Biochemist: The target is an iron-containing alcohol dehydrogenase from Eubacteriales.

Target sequence: MIKEEERFNHLRDFVLASNYAGIAFGNAGCAAVHALSYSIGGAFHVAHGEANYQFFTEVFKMYSRKKPNGKIIKCTKILADALECDPNCDVYGELEKFLNKLIAKKALREYGMVESQIDEFTDSTIANQQRLLANNYVELSREEIREIFANLY

Starting minibinder: SKALTKKEIVKKGIKIAKPLIKFLGKLDPDEAKELVEELEKAAEFFDAFEEEDENSKKGNKDAAKKLKKFAFKIIQFIMDILFLIVDQD

Co-folded model of the target and the binder:
Amino acid sequence: MIKEEERFNHLRDFVLASNYAGIAFGNAGCAAVHALSYSIGGAFHVAHGEANYQFFTEVFKMYSRKKPNGKIIKCTKILADALECDPNCDVYGELEKFLNKLIAKKALREYGMVESQIDEFTDSTIANQQRLLANNYVELSREEIREIFANLY
Amino acid sequence: SKALTKKEIVKKGIKIAKPLIKFLGKLDPDEAKELVEELEKAAEFFDAFEEEDENSKKGNKDAAKKLKKFAFKIIQFIMDILFLIVDQD
Repeated sequence: MIKEEERFNHLRDFVLASNYAGIAFGNAGCAAVHALSYSIGGAFHVAHGEANYQFFTEVFKMYSRKKPNGKIIKCTKILADALECDPNCDVYGELEKFLNKLIAKKALREYGMVESQIDEFTDSTIANQQRLLANNYVELSREEIREIFANLY
Repeated sequence: SKALTKKEIVKKGIKIAKPLIKFLGKLDPDEAKELVEELEKAAEFFDAFEEEDENSKKGNKDAAKKLKKFAFKIIQFIMDILFLIVDQD
């Protein structure tokens, strides 16, 4: 028998440490997720990992649309097999549907975002996060960044 | 088709993470080895959590909160793995 609070505390610490360590290692490949996430983290005091969760599937949908055959293709094929969906469909949309069963995503308006902030956060992300955006898996235009904010609002 | 319980959904999340880490292992074997070990520990802790929950008549409120924490941790783990794989430029 077991189930001491210490075991659950170690698991919690591991997941949190892994998430932050992964962010440090993964900035160059997924920089748009981090760049966009800082907008709501700063404005609404959302923890960075929670903010990343709201953004990452929409960003990966964009990556898959723009550059399907780069490094992402193996992720797409592995996920399609595990999710039992067609690898030529919206696999990151299917991942999103699955993850919503774990933790429902929040619309950005649920954090207090208003519609005028779609353009405001798009412009501030571009102005303030150039280093992250320059190391993105694929370059994103202003219109594409705005689309991500608008789809999540 | 058949609806999954929240616990079954968490287990499927762990199952999804494993082949992603295995692929990461082709790119960064040392990091993948550590992540496999940590994921296996997480699965073991989740199995222990399930056993405790099944043995507890009044664990539903605490169990739901702990299950939500496990669910979020699995989401974070999947994100981290995907970010690391895409960053292997």

Structural biologist: All structures here are computed, and effects on binding are judged from those predictions rather than measured.

Biochemist: Take the binder swaps I16W, A71V and K73Y. I16 rests on target A82 and F98, A71 on target L102 and I103, and K73 on target L11 and V15. Better, worse or equivalent?

Structural biologist: Predicted to be far worse than the start, with no reliable placement on the target. Each swap enlarges a contacting side chain, so crowding is plausible, but no culprit stands out.

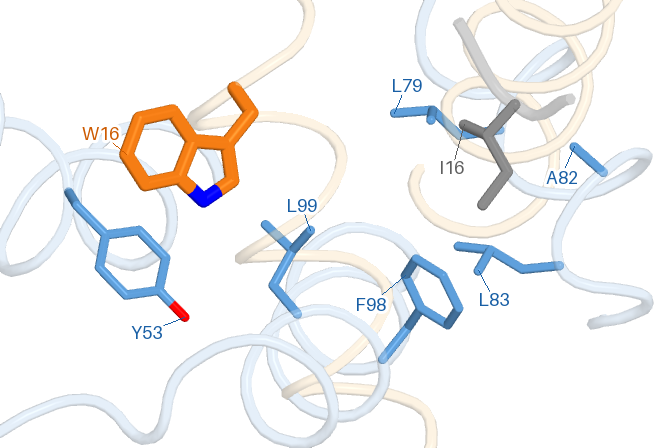
I16W near target A82 and F98, laid onto the earlier pose, with the old side chain gray, the new one orange and target residues blue. Only one of the repeated predictions is pictured each time, with dashes for its possible hydrogen bonds; a bond that most other predictions lack is treated as absent in the text.

Biochemist: Which way do G13N, I74G and L82F move binding? G13 grazes target F98, I74 grazes target L102, and L82 sits against target F60 and C75.

Structural biologist: Sharply downward in the prediction, and the docking becomes uncertain. Glycine may loosen the binder's third helix, or the rigid ring at 82 may fit poorly.

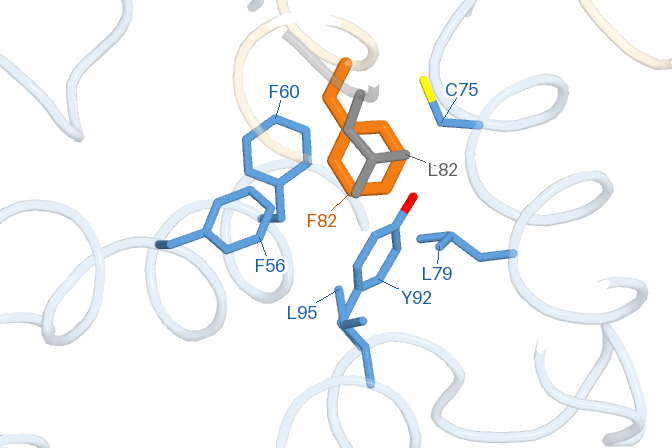
L82F with target F56, F60, C75 and L79.

Biochemist: Next, A71H, I78M and Q88M. A71 touches target L102 and I103, I78 brushes target L99, and Q88 has a backbone hydrogen bond with target K71. Tighter or looser?

Structural biologist: Looser, as modelled. The binder shifts, H71 and M88 keep the old contacts, and M78 finds no steady partner. So little changes that the contacts don't explain the drop.

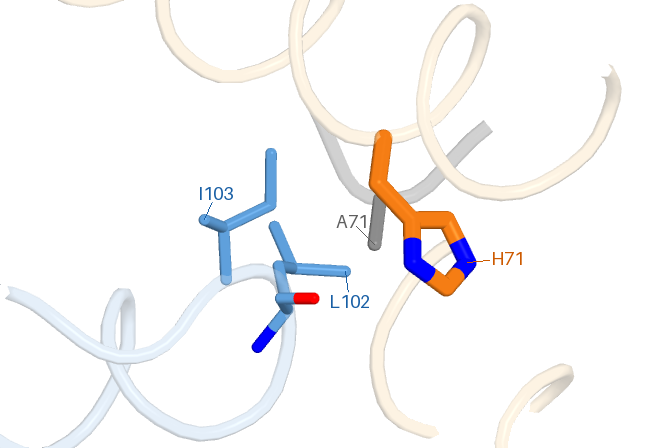
A71H with target L102 and I103.

Biochemist: Would K73E, Q76M and L82F improve the binder? K73 lies on target L11 and V15, Q76 skims target V15, N19 and G49, and L82 meets target F60 and C75.

Structural biologist: Probably not; it looks far worse, with no dependable binding mode. Both designs containing L82F fall sharply, which makes the ring suspect, though it is never tested alone.

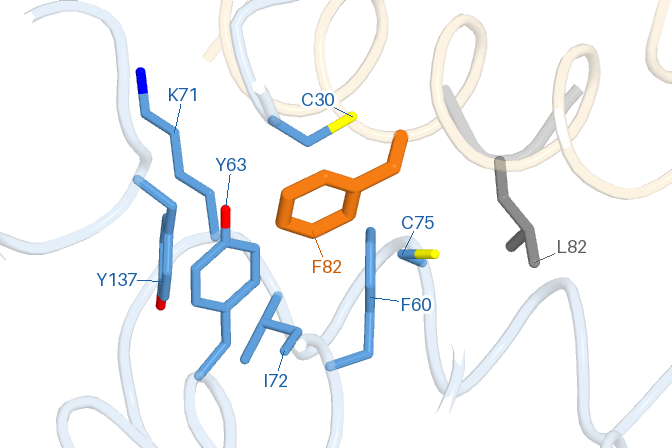
L82F with target F60, Y63, I72 and C75.

Biochemist: How do F23W, E38L and A48Y change affinity? F23 leans on target K74 and I78, E38 on target F14, and A48 has no regular partner.

Structural biologist: They probably lower it greatly. The prediction can't settle on a complex. Two larger aromatics might crowd their surroundings, but there are no trustworthy contacts to check.

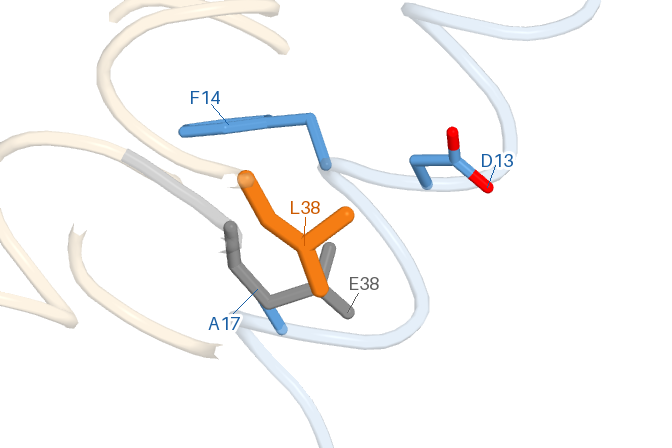
E38L with target D13, F14 and A17.

Biochemist: What's the likely effect of I9K, F70Y and D89L? I9 contacts target F98, K101 and L102, F70 just reaches target L11, and D89 lies against target K71.

Structural biologist: Likely no real change, so the start remains the current lead. K9 loses target F98, Y70 meets target F8, and L89 touches target K71, I72 and Y137, with a backbone hydrogen bond to the first. Binder L20 leaves target I78 and L79. Gains and losses may cancel.

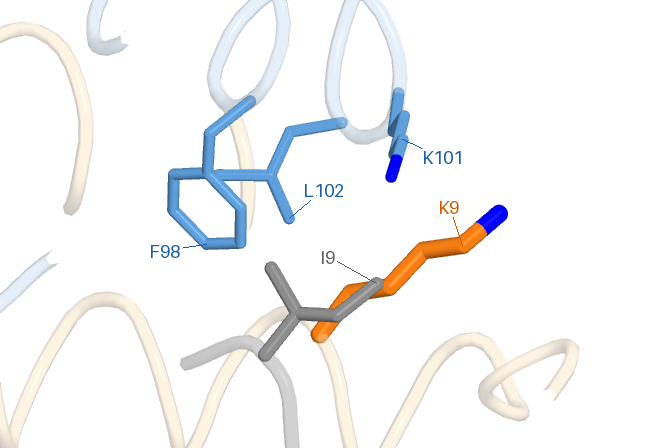
I9K with target F98, K101 and L102.

Biochemist: Evaluate P19W, F23L and L84P. P19 rests on target I78, F23 on target K74 and I78, and L84 only brushes target F25.

Structural biologist: A much worse binder is predicted, with no convincing pose. Proline lacks the amide hydrogen a helix needs, so L84P may distort the end of the third helix, though the other swaps could contribute.

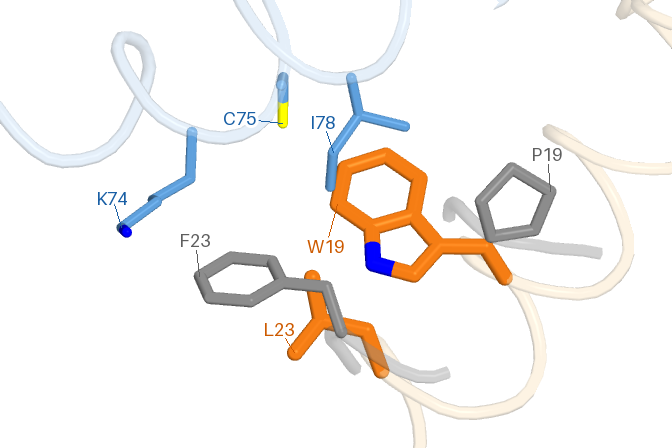
P19W and F23L near target K74, C75 and I78, laid onto the earlier pose.

Biochemist: Where do E52D, A71L and F72L take binding? E52 grazes target F8, A71 meets target L102 and I103, and F72 covers target G49, E50 and I103.

Structural biologist: Steeply down, by prediction, and the binder's position is unresolved. Valine, histidine and leucine at 71 all appear in poorer designs, hinting at limited room there, although each comes with other swaps.

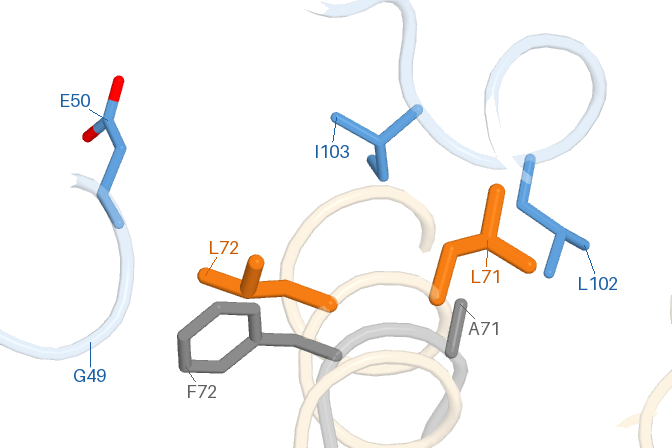
F72L and A71L with target G49, E50, L102 and I103.

Biochemist: Is the hold tighter or looser with E38V, M79H and D89W? E38 touches target F14, M79 lies across target N52, Y53 and F56, and D89 meets target K71.

Structural biologist: Much looser is the expectation, and no clear complex emerges. Histidine is more polar and less pliable than methionine and may suit that aromatic patch badly, but its effect isn't isolated.

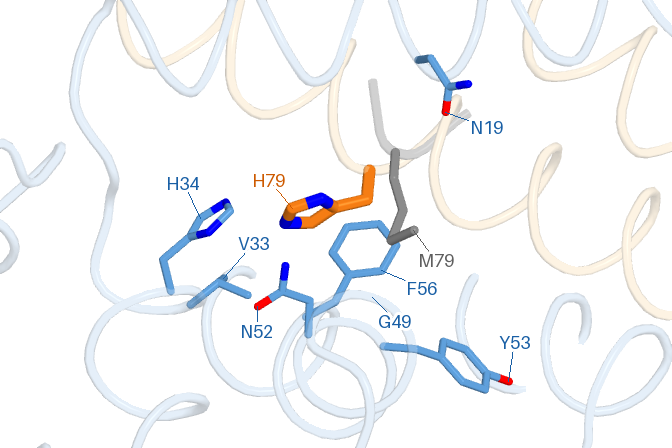
M79H with target N52, Y53 and F56.

Biochemist: Would F45A, K73V and D87N help? F45 sits on target L11, K73 on target L11 and V15, and D87 on target A28 and G29.

Structural biologist: Probably, yes. This becomes the current lead, and all three carry forward. The pose shifts, A45 and V73 have no steady contacts, and N87 hydrogen-bonds to the backbone of target G29. Removing a charge at 87 may help, or the two smaller side chains may let the binder settle differently.

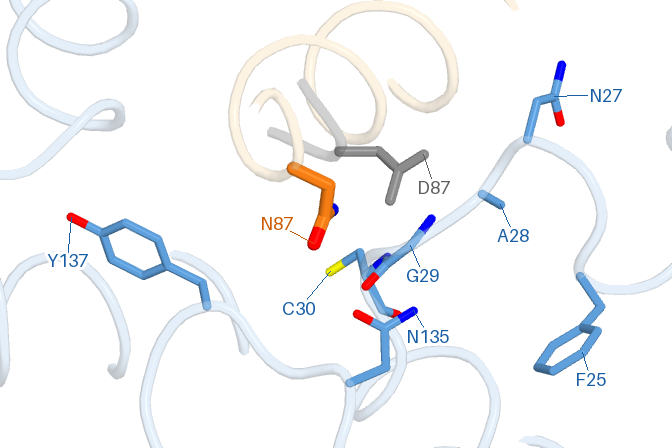
D87N with target A28, G29 and C30.

Biochemist: On that lead, what do L27F, I78V and F83Y do to affinity? L27 has no consistent contact, I78 skims target L95 and L99, and F83 nestles among target C30, V33, F56 and F60.

Structural biologist: They probably lower it. F27 reaches target K71 and V78 still skims target L95, but Y83 keeps only target C30. The added hydroxyl may be unwelcome in that nonpolar pocket.

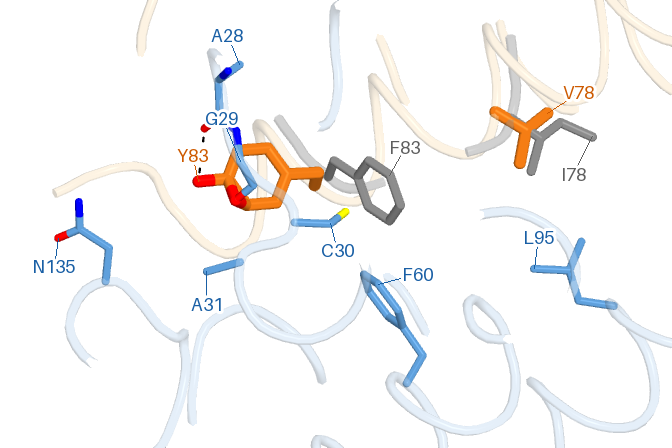
F83Y and I78V with target C30, F60 and L95.

Biochemist: What should we expect from I9R, F23L and L82M? I9 touches target F98, K101 and L102, F23 target K74 and I78, and L82 target F56, F60, C75 and L79.

Structural biologist: Likely no real change, so the current lead stays. In a shifted pose, R9 loses target F98 but hydrogen-bonds to the backbone of target K101. L23 keeps both partners, suggesting it isn't the main trouble in the design with L84P. M82 keeps its neighbours and adds target Y92 and L95, so a flexible, oily chain seems acceptable there.

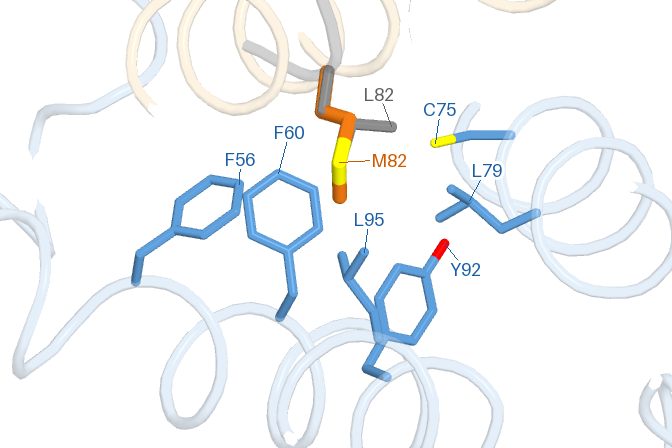
L82M with target F56, F60, C75, L79, Y92 and L95.

Biochemist: Better, worse or equivalent with K66S, I75M and F83W? K66 has no stable contact, I75 lies on target Y53, L102 and I103, and F83 on target C30, V33, F56 and F60.

Structural biologist: Predicted to be far worse. The binder moves, S66 grazes target L11, and M75 trades target L102 and I103 for L99, keeping Y53. W83 hydrogen-bonds to the backbone of target A28 and gains neighbours such as target Y63 and N135, but leaves V33, F56 and F60. Like tyrosine, it seems unable to sit where phenylalanine does.

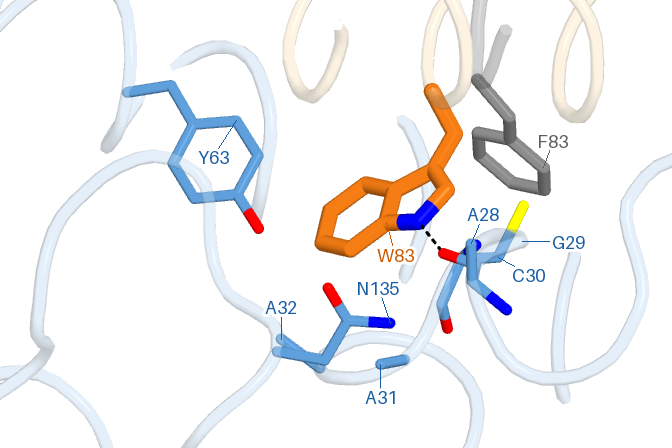
F83W with target A28, G29, C30, Y63 and N135.

Biochemist: Which direction for F23Y, L82E and D89E? F23 contacts target K74 and I78, L82 target F56, F60, C75 and L79, and D89 barely reaches target K71.

Structural biologist: Strongly downward, as computed. Y23 and E89 keep their partners, but the pose changes. E82 leaves target F56, C75 and L79 and hydrogen-bonds to target Y63 and the backbone of A32 and V33. Those bonds probably can't repay burying a charge and losing the leucine's fit.

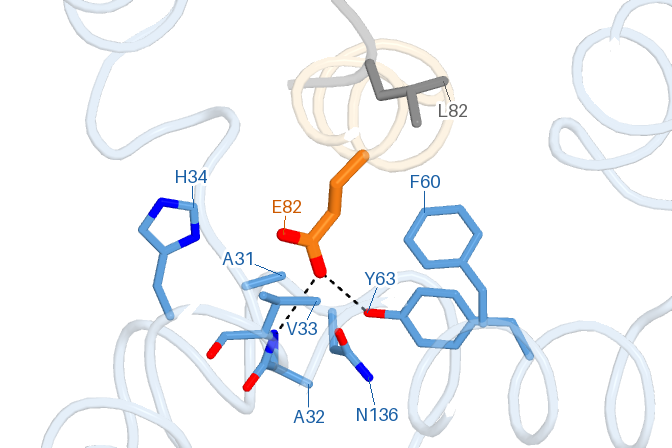
L82E with target A32, V33, F60 and Y63, with the old binder laid onto the new pose.

Biochemist: Tighter or looser with P19L, K69A and N87L? P19 rests on target I78, K69 on target F8, and N87 hydrogen-bonds to the backbone of target G29.

Structural biologist: Tighter, in the prediction, making this the current lead. The pose shifts, L19 keeps target I78, A69 has no lasting contact, and L87 lies against target G29, N136 and Y137. Binder K12 gains a hydrogen bond to the backbone of target A82, while K6 loses one to target L102. Nonpolar contact at 87 or a more regular first helix without proline could explain the gain.

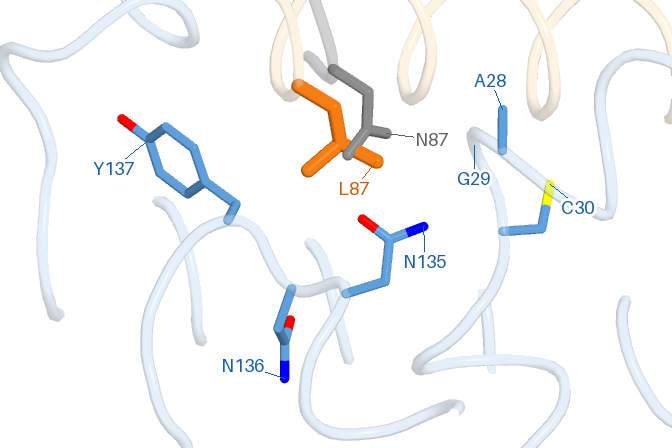
N87L with target G29, N136 and Y137.

Biochemist: Which design is best overall?

Structural biologist: That one, with a confidently predicted interface. It differs from the start by P19L, F45A, K69A, K73V and D87L, the last by way of asparagine.

Final sequence: SKALTKKEIVKKGIKIAKLLIKFLGKLDPDEAKELVEELEKAAEAFDAFEEEDENSKKGNKDAAKKLKAFAFVIIQFIMDILFLIVLQD

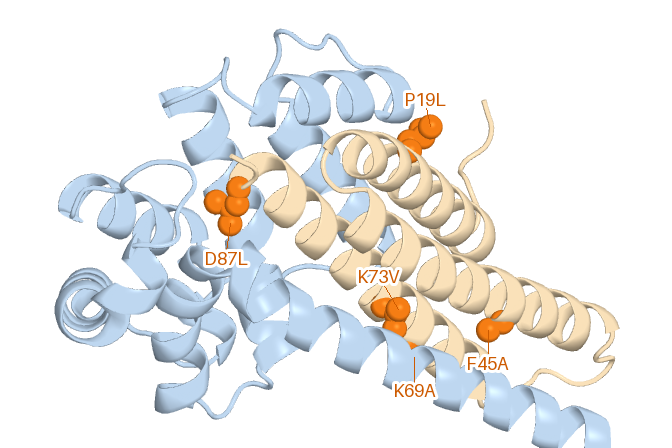
The final complex, with the target pale blue, the binder pale orange and side chains that differ from the start as orange spheres.

Biochemist: So what does this target want from a binder?

Structural biologist: The predictions favor a largely nonpolar face, led by the third helix. Keep phenylalanine at binder 83 against target C30, V33 and F60, and leucine or methionine at 82 against target F60 and C75. Keep binder I75 on target Y53 and L102, M79 on target N52 and F56, and V86 on target F60 and Y137. Small alanine seems to suit 71, and an uncharged residue 87.

On the first helix, hydrophobic residues at 16, 19, 20 and 23 cover target I78, A82 and F98, while 9 appears to tolerate long basic chains. Smaller side chains at 45, 69 and 73 accompany the gains; in the final model, binder V73 meets target F14 and S18, and binder E52 forms a salt bridge with target R7.

The predictions disfavor larger aromatics at 83, a ring or charge at 82, bulk at 71, and probably proline or glycine in the third helix. Since swaps always come in groups, each preference is an inference.